# Side-chain swaps in a minibinder for a bacterial response regulatory domain-containing protein

The target is a bacterial response regulatory domain-containing protein.

Target sequence: MRILVVDDSEPVREMLRMVLRSLGHEVVAAAGTGEEALAAYAQAHPDLVTLDISLPDISGVEVLRRLRALDPKARVIVITGNNSAVLAEQVRSLGALHLIEKPCGPAELMKALALVEGEPPA

Starting minibinder: SLSERIEKAKKDLEKGLKKLEKAKDPKKREELKRDVFKLILFLFRNGQNEEDEEFAAERYVIYQKLKAQ

Backbone model:
Amino acid sequence: MRILVVDDSEPVREMLRMVLRSLGHEVVAAAGTGEEALAAYAQAHPDLVTLDISLPDISGVEVLRRLRALDPKARVIVITGNNSAVLAEQVRSLGALHLIEKPCGPAELMKALALVEGEPPA
Amino acid sequence: SLSERIEKAKKDLEKGLKKLEKAKDPKKREELKRDVFKLILFLFRNGQNEEDEEFAAERYVIYQKLKAQ
Repeated sequence: MRILVVDDSEPVREMLRMVLRSLGHEVVAAAGTGEEALAAYAQAHPDLVTLDISLPDISGVEVLRRLRALDPKARVIVITGNNSAVLAEQVRSLGALHLIEKPCGPAELMKALALVEGEPPA
Repeated sequence: SLSERIEKAKKDLEKGLKKLEKAKDPKKREELKRDVFKLILFLFRNGQNEEDEEFAAERYVIYQKLKAQ
């Protein structure tokens, strides 16, 4: 898969790249802000987005909303440090495929990716 | 029981990966890929602890490498 990685932390982006590459995926772009993520999505046309909610400019929830409005088939895995029942329901209602709580290890990311692979695009 | 189904799935997954590694026929490889992936999904969905999750994750990496061959 061709993957856009969105997280404002360089160490987190590097960990995501390493895990994704070990699974044979390609990180086609990485973004540290919500506005960069929206631009990168439009440019790269990724198969999947890993999306941090805590971004410096706009909320990842708003990024998710805009991505889904731009592309109703957008496939997004949310990664968040503040996983509440309210947030989880909000992102699922906006069409996120999965939500992962930070800090996450390689195994938890691989689980989410396997579940996404088992749920082909509509 | 679920615990017994998990242990059987772990054994079947290891056998399936060994078969996939050796298989040359494209039709047989596709069948084995589907079977192996279903077992990986079962373990991720039904795992009861970190050990079960790590078992599945390690085999998912192996599966992706063999799938690409």

All structures and binding outcomes here are computed predictions, and none comes from an experiment.

## E53L

Q: The binder's E53, on helix 3, rests against the target's A107. What happens when leucine takes its place?

A: The swap is predicted to destabilize the complex severely, and no reliable binding pose emerges. The original contact does not explain so large a loss. The starting design remains the incumbent, the best so far.

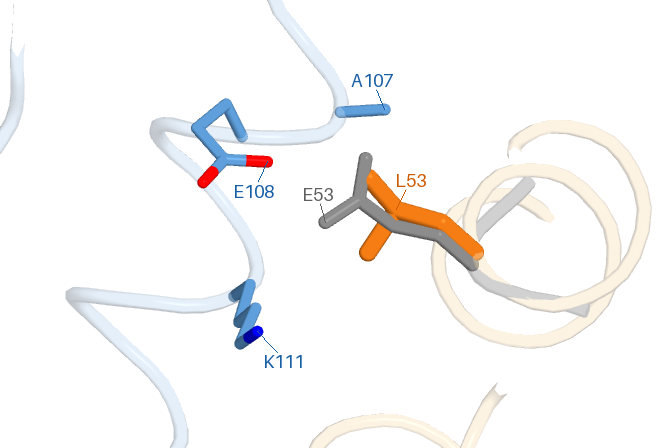
E53L beside target A107, E108 and K111, with the old side chain in gray, the new one in orange and target residues in blue. Only one of the repeated predictions is pictured each time, with dashes for its possible hydrogen bonds; the description keeps to bonds found in a majority of the models.

## R45K and E53L

Q: On binder helix 2, R45 lies against the target's L115. What if it becomes lysine while E53, next to target A107, again becomes leucine?

A: Strong destabilization is predicted, and the candidate cannot be placed with confidence. E53L already does this alone, so we learn little about the lysine. Neither swap is kept.

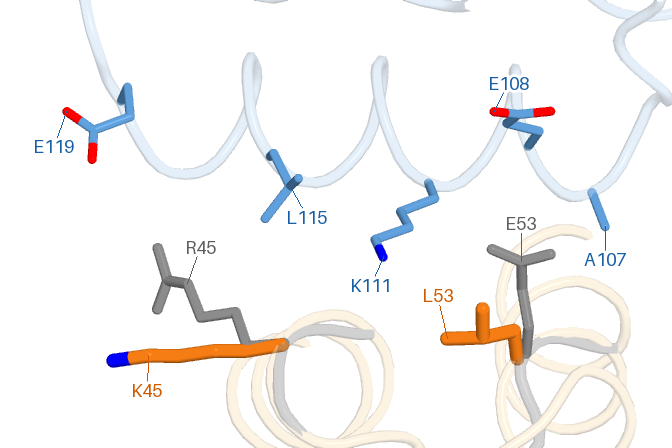
E53L and R45K, overlaid on the earlier pose, near target A107, E108, K111 and L115.

## E53L and V61I

Q: The binder's V61 touches target L23 and M110. How does a slightly larger isoleucine fare there, paired with E53L beside target A107?

A: This pair is also predicted to destabilize the complex greatly, leaving its arrangement uncertain. With E53L present, the isoleucine's own effect is hidden. The incumbent stays.

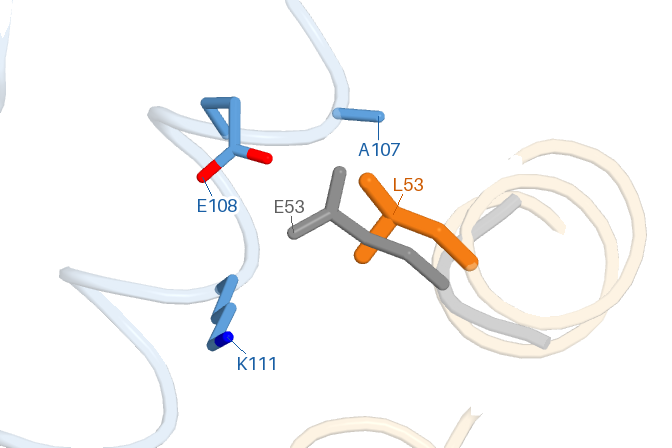
The E53L swap of this pair, with target A107, E108 and K111.

## A57G and K67L

Q: The binder's A57 sits against target A107 and M110, and its K67 forms a salt bridge with target E117. What do glycine at 57 and leucine at 67 do?

A: They are predicted to destabilize the complex sharply and are dropped. There is no dependable pose to inspect. Glycine removes a methyl group and tends to loosen helices, while leucine cannot form a salt bridge, so either could be responsible.

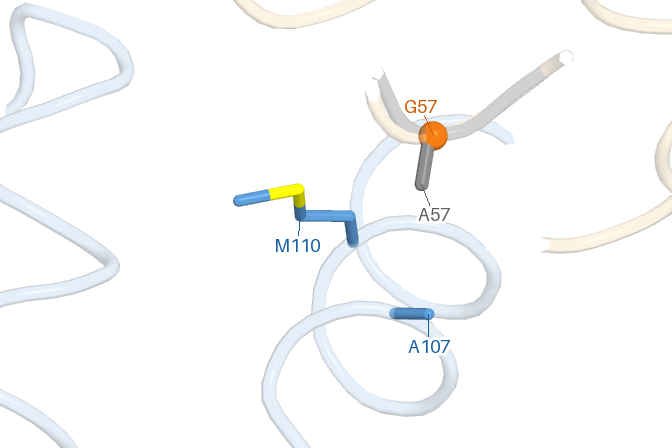
A57G, superimposed on the earlier pose, with target A107 and M110.

## E53D

Q: Aspartate keeps the charge of the binder's E53 on a shorter side chain. How does it compare with the glutamate that touches target A107?

A: E53D is predicted to destabilize the complex, though less than the earlier candidates, and the starting design stands. D53 loses the contact with target A107 and only grazes K111. It is probably too short to lie along the surface as glutamate does.

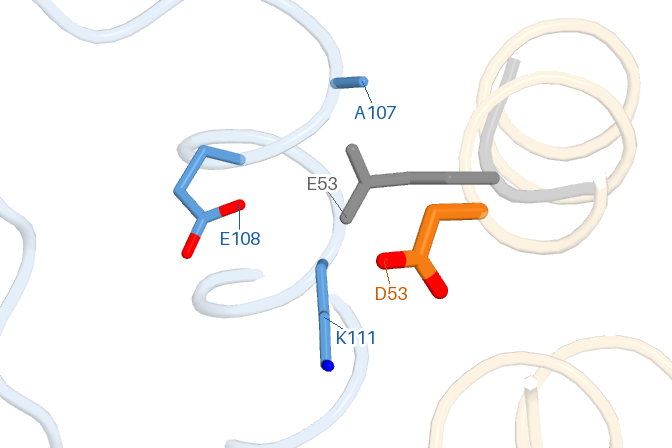
E53D alongside target A107, E108 and K111.

## E53V

Q: What about replacing the binder's E53, still against target A107, with a small, branched valine?

A: Valine is predicted to stabilize the complex, and this candidate becomes the incumbent. V53 keeps the contact with target A107. A compact nonpolar group plausibly suits that alanine, and it removes a negative charge near the target's E108. That cannot be the whole story, since leucine is also nonpolar and fares badly in the same background. Shape may matter too.

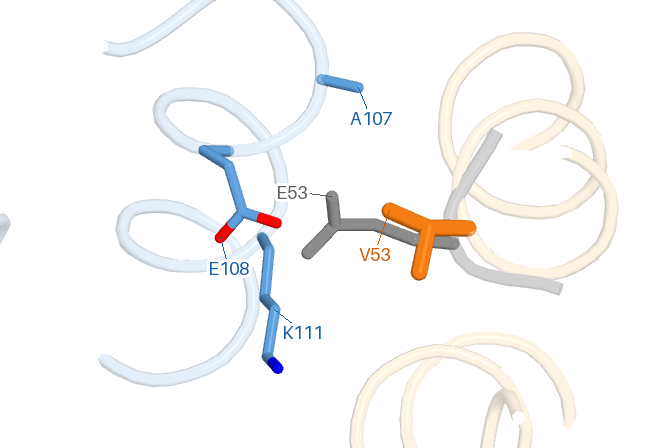
E53V shown with target A107, E108 and K111.

## V61I

Q: With V53 in place, what does isoleucine alone do at the binder's V61, which meets target L23 and M110?

A: The prediction is a heavily destabilized complex with no trustworthy pose, so V61 stays. The known contacts offer no clear reason why one extra carbon should cost so much.

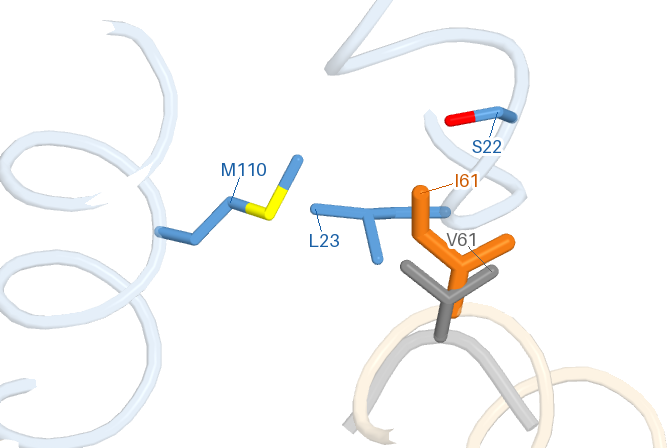
V61I with target S22, L23 and M110.

## F37L and Q64N

Q: The binder's F37 covers target A114, E117 and G118. Its Q64 touches target L23 and hydrogen-bonds to E117. What if both shrink, to leucine and asparagine respectively?

A: Together they are predicted to destabilize the complex severely, and the incumbent holds. No binding mode is well defined. Leucine may cover the shallow alanine and glycine surface less well than a flat ring, and asparagine may fall short of target E117, but the effects cannot be separated.

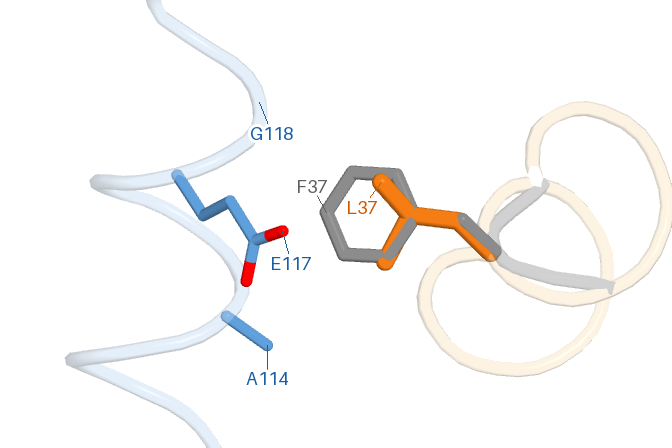
F37L, placed on the earlier pose, with target A114, E117 and G118.

## F37V and L41Y

Q: Here the binder's F37, over target A114, E117 and G118, becomes valine. Its L41, against target A114 and L115, becomes tyrosine. What comes of moving the aromatic ring one helical turn?

A: A large destabilization is predicted, without a credible pose, and both swaps are discarded. Valine may leave a gap, or tyrosine may crowd a spot that fits leucine.

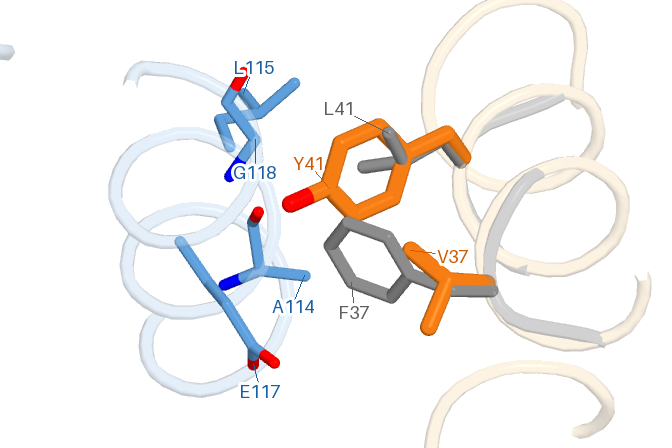
F37V and L41Y, overlaid on the earlier pose, with target A114, L115, E117 and G118.

## Y60F and V61A

Q: The binder's Y60 nestles among target L23, M110, L113 and A114 and hydrogen-bonds to E117. Its neighbor V61 touches target L23 and M110. What follows from trimming them to phenylalanine and alanine?

A: The trimming is predicted to destabilize the complex greatly and is not adopted. The binder's position becomes uncertain. Phenylalanine lacks the hydroxyl for the hydrogen bond, and alanine offers less nonpolar surface, so either loss or both may matter.

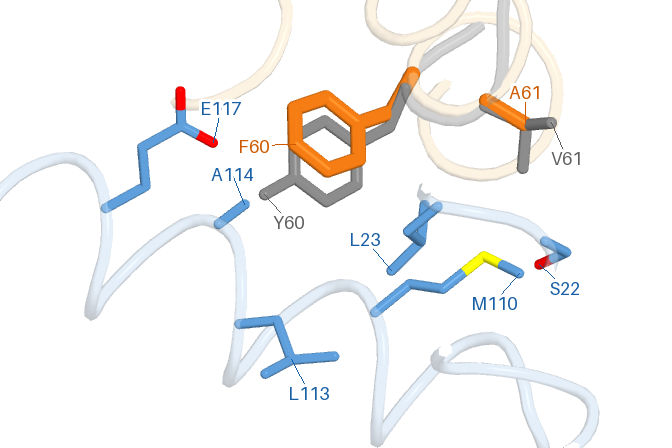
Y60F and V61A, set onto the earlier pose, with target L23, M110, L113, A114 and E117.

## V61I and Q64R

Q: The binder's V61, beside target L23 and M110, again becomes isoleucine. Its Q64, which touches target L23 and hydrogen-bonds to E117, becomes arginine. How does the combination do?

A: It is predicted to stabilize the complex, and both swaps join V53 in the new incumbent. I61 leans on target M110. R64 lies along target L23, hydrogen-bonds to that residue's backbone and to H25, and forms a salt bridge with E117.

Because V61I alone does badly on the same incumbent, the turnaround traces to Q64R. Arginine's reach and positive charge probably let it link the target's loop to the acidic side chain on the adjacent helix. Whether isoleucine adds anything remains unknown.

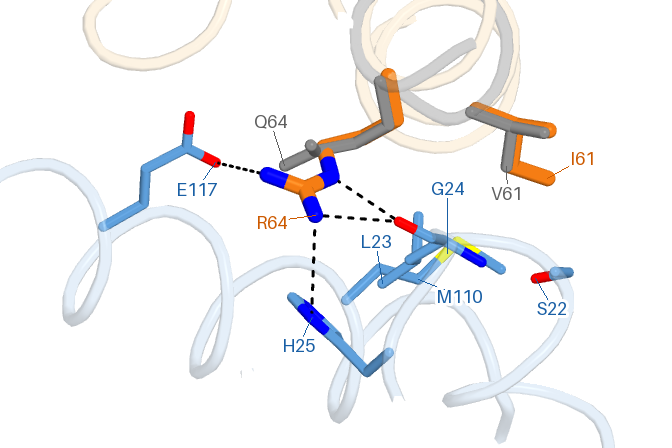
V61I and Q64R with target L23, G24, H25, M110 and E117.

## R45K and V53L

Q: In the incumbent, R45 contacts target L115, while V53 now only brushes target A107 and E108. What do lysine at 45 and leucine at 53 bring?

A: The pair is predicted to stabilize the complex further, and this candidate takes over. K45 keeps the contact with target L115, and L53 settles against target A107, E108 and K111. Leucine's fuller contact is a plausible cause, though neither swap is tested alone here.

The same K45 and L53 fare very badly on the starting design. The only difference now is the binder's I61 and R64, which may seat helix 3 so that leucine can fit.

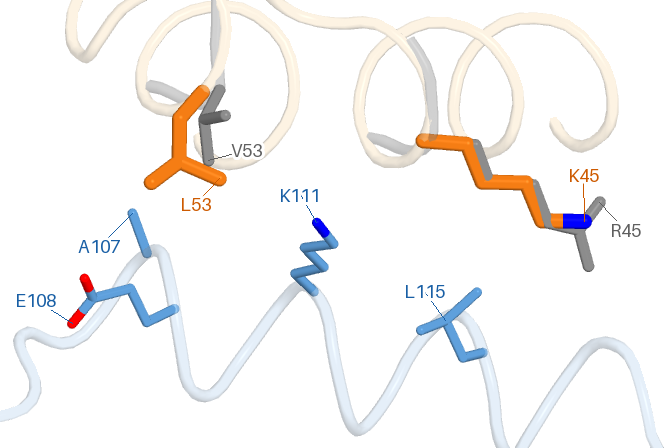
R45K and V53L with target A107, E108, K111 and L115.

## Y60W

Q: What if the binder's Y60, surrounded by target L23, M110, L113 and A114 and hydrogen-bonded to E117, grows into tryptophan?

A: Tryptophan is predicted to destabilize the complex drastically, with no convincing pose, so tyrosine stays. The double ring may be too bulky, and it cannot offer target E117 a hydrogen bond from the same place.

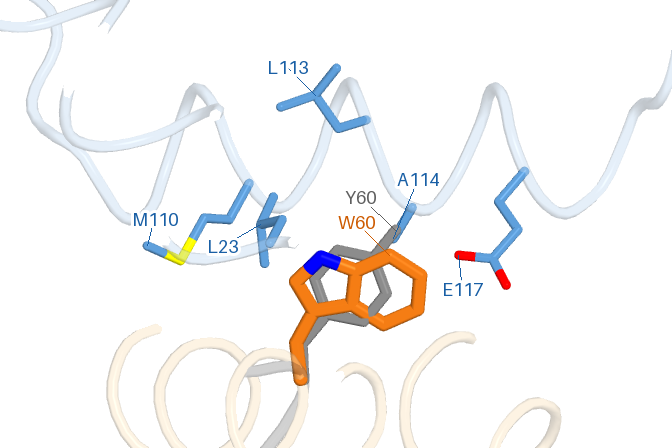
Y60W, superimposed on the earlier pose, with target L23, M110, L113, A114 and E117.

## F44Q and Y60Q

Q: The binder's F44 lies across target M110, K111 and A114, with a backbone hydrogen bond to K111. Its Y60 meets target L23, M110, L113, A114 and E117. What happens when both become glutamine?

A: The candidate is predicted to destabilize the complex by a wide margin and is set aside. Its placement is unreliable. Flexible, polar side chains are probably poor substitutes for rings on this largely nonpolar patch, though each swap's share is unknown.

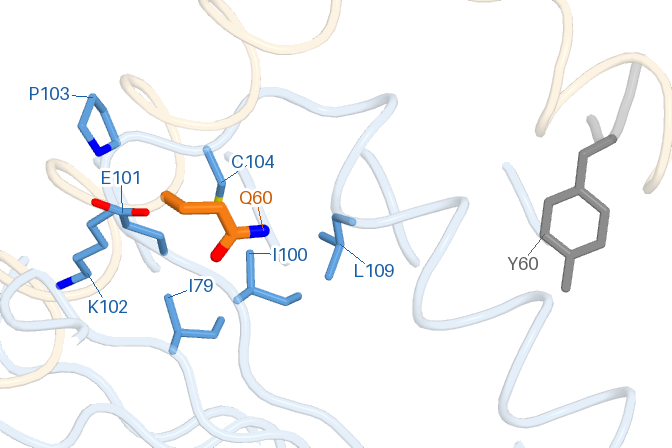
Y60Q, overlaid on the earlier pose, with target I79, I100, E101, K102, P103, C104 and L109.

## R64F

Q: The binder's R64 engages target L23, H25 and E117 through close contact, hydrogen bonds and a salt bridge. How does phenylalanine compare?

A: A strongly destabilized complex is predicted, with no settled pose, and R64 is retained. A phenyl ring might still touch target L23, but it has no charge or hydrogen-bond donor. This suggests that the polar interactions matter here.

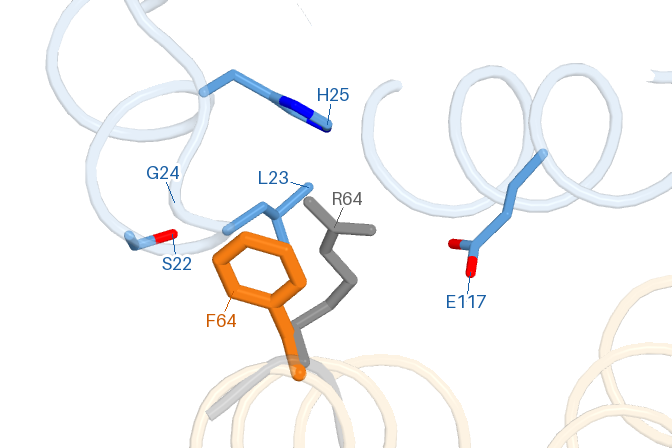
R64F, placed on the earlier pose, with target S22, L23, G24, H25 and E117.

## F44R and Y60V

Q: Arginine replaces the binder's F44, over target M110, K111 and A114. Valine replaces its Y60, which spans target L23, M110, L113, A114 and E117. What is the effect?

A: These swaps are predicted to destabilize the complex severely, and the incumbent is unchanged. No clear docking arrangement appears. Arginine would bring positive charge near target K111, and valine would lose tyrosine's reach and hydroxyl. Both could contribute.

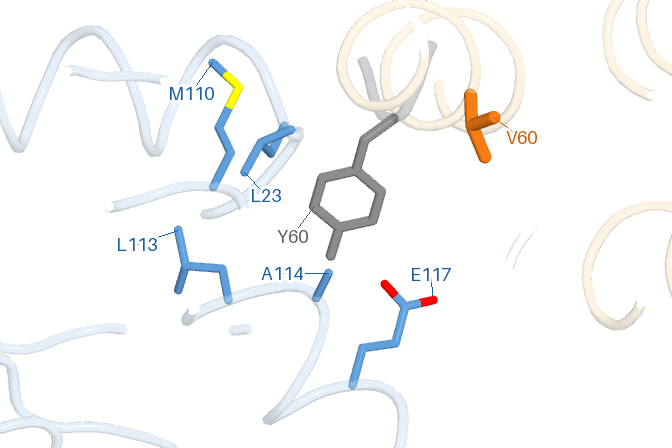
Y60V, set onto the earlier pose, with target L23, M110, L113, A114 and E117.

## L41W

Q: The binder's L41 rests on target A114 and L115. What does tryptophan do in its place?

A: It is predicted to destabilize the complex greatly, leaving the pose in doubt, and leucine is kept. There may be too little room for a large ring, which would also fit the result for the candidate carrying L41Y.

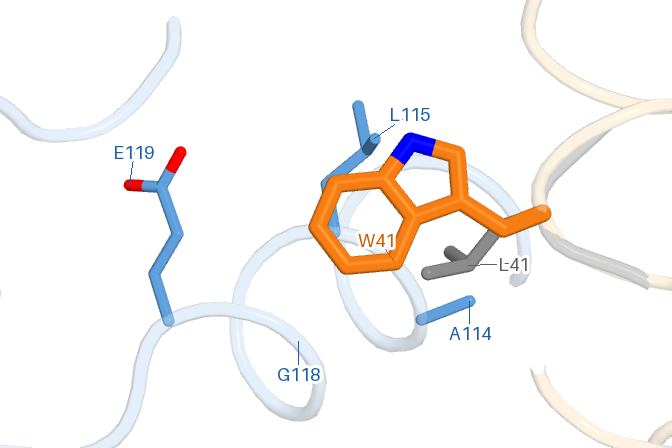
L41W, superimposed on the earlier pose, with target A114, L115, G118 and E119.

## The resulting design: R45K, E53L, V61I and Q64R

The best design is the incumbent established by R45K and V53L: SLSERIEKAKKDLEKGLKKLEKAKDPKKREELKRDVFKLILFLFKNGQNEEDLEFAAERYIIYRKLKAQ

Relative to the start, its four swaps are together predicted to stabilize the complex greatly, and its interface is modelled with confidence. The binder's Y63, though never swapped, now also hydrogen-bonds to target E117.

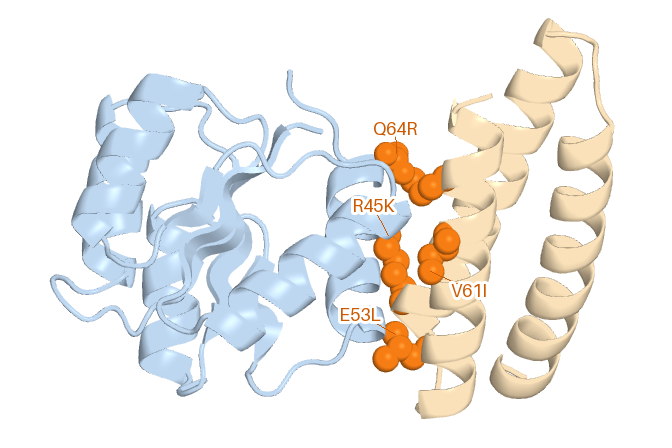
The whole final complex, with the target in pale blue, the binder in pale orange and side chains that differ from the start as orange spheres.

## What this target wants from a binder

The predictions favor a closely fitted nonpolar face over the target's L23, M110, L113, A114 and L115. The binder supplies F37, L41 and F44 from helix 2, and A57, Y60 and I61 from helix 3. Single swaps support leucine at 41 and tyrosine at 60 over tryptophan. The case for rings at 37 and 44 and alanine at 57 rests on paired swaps.

Around the target's E117, the predictions favor hydrogen-bond donors and positive charge, provided by the binder's Y60, Y63, R64 and K67. Arginine at 64 has the clearest support, and it also reaches the target's H25 and the backbone of L23.

Other binder positions depend on context. At 53, facing target A107, valine is favored in the starting design, while leucine is favored only in the company of K45, I61 and R64. Isoleucine at 61 does well only alongside R64. At 45, either arginine or lysine can lie against target L115.

The predictions argue against tryptophan at binder positions 41 and 60, aspartate at 53, phenylalanine at 64, and combinations that replace the central rings with smaller or polar side chains.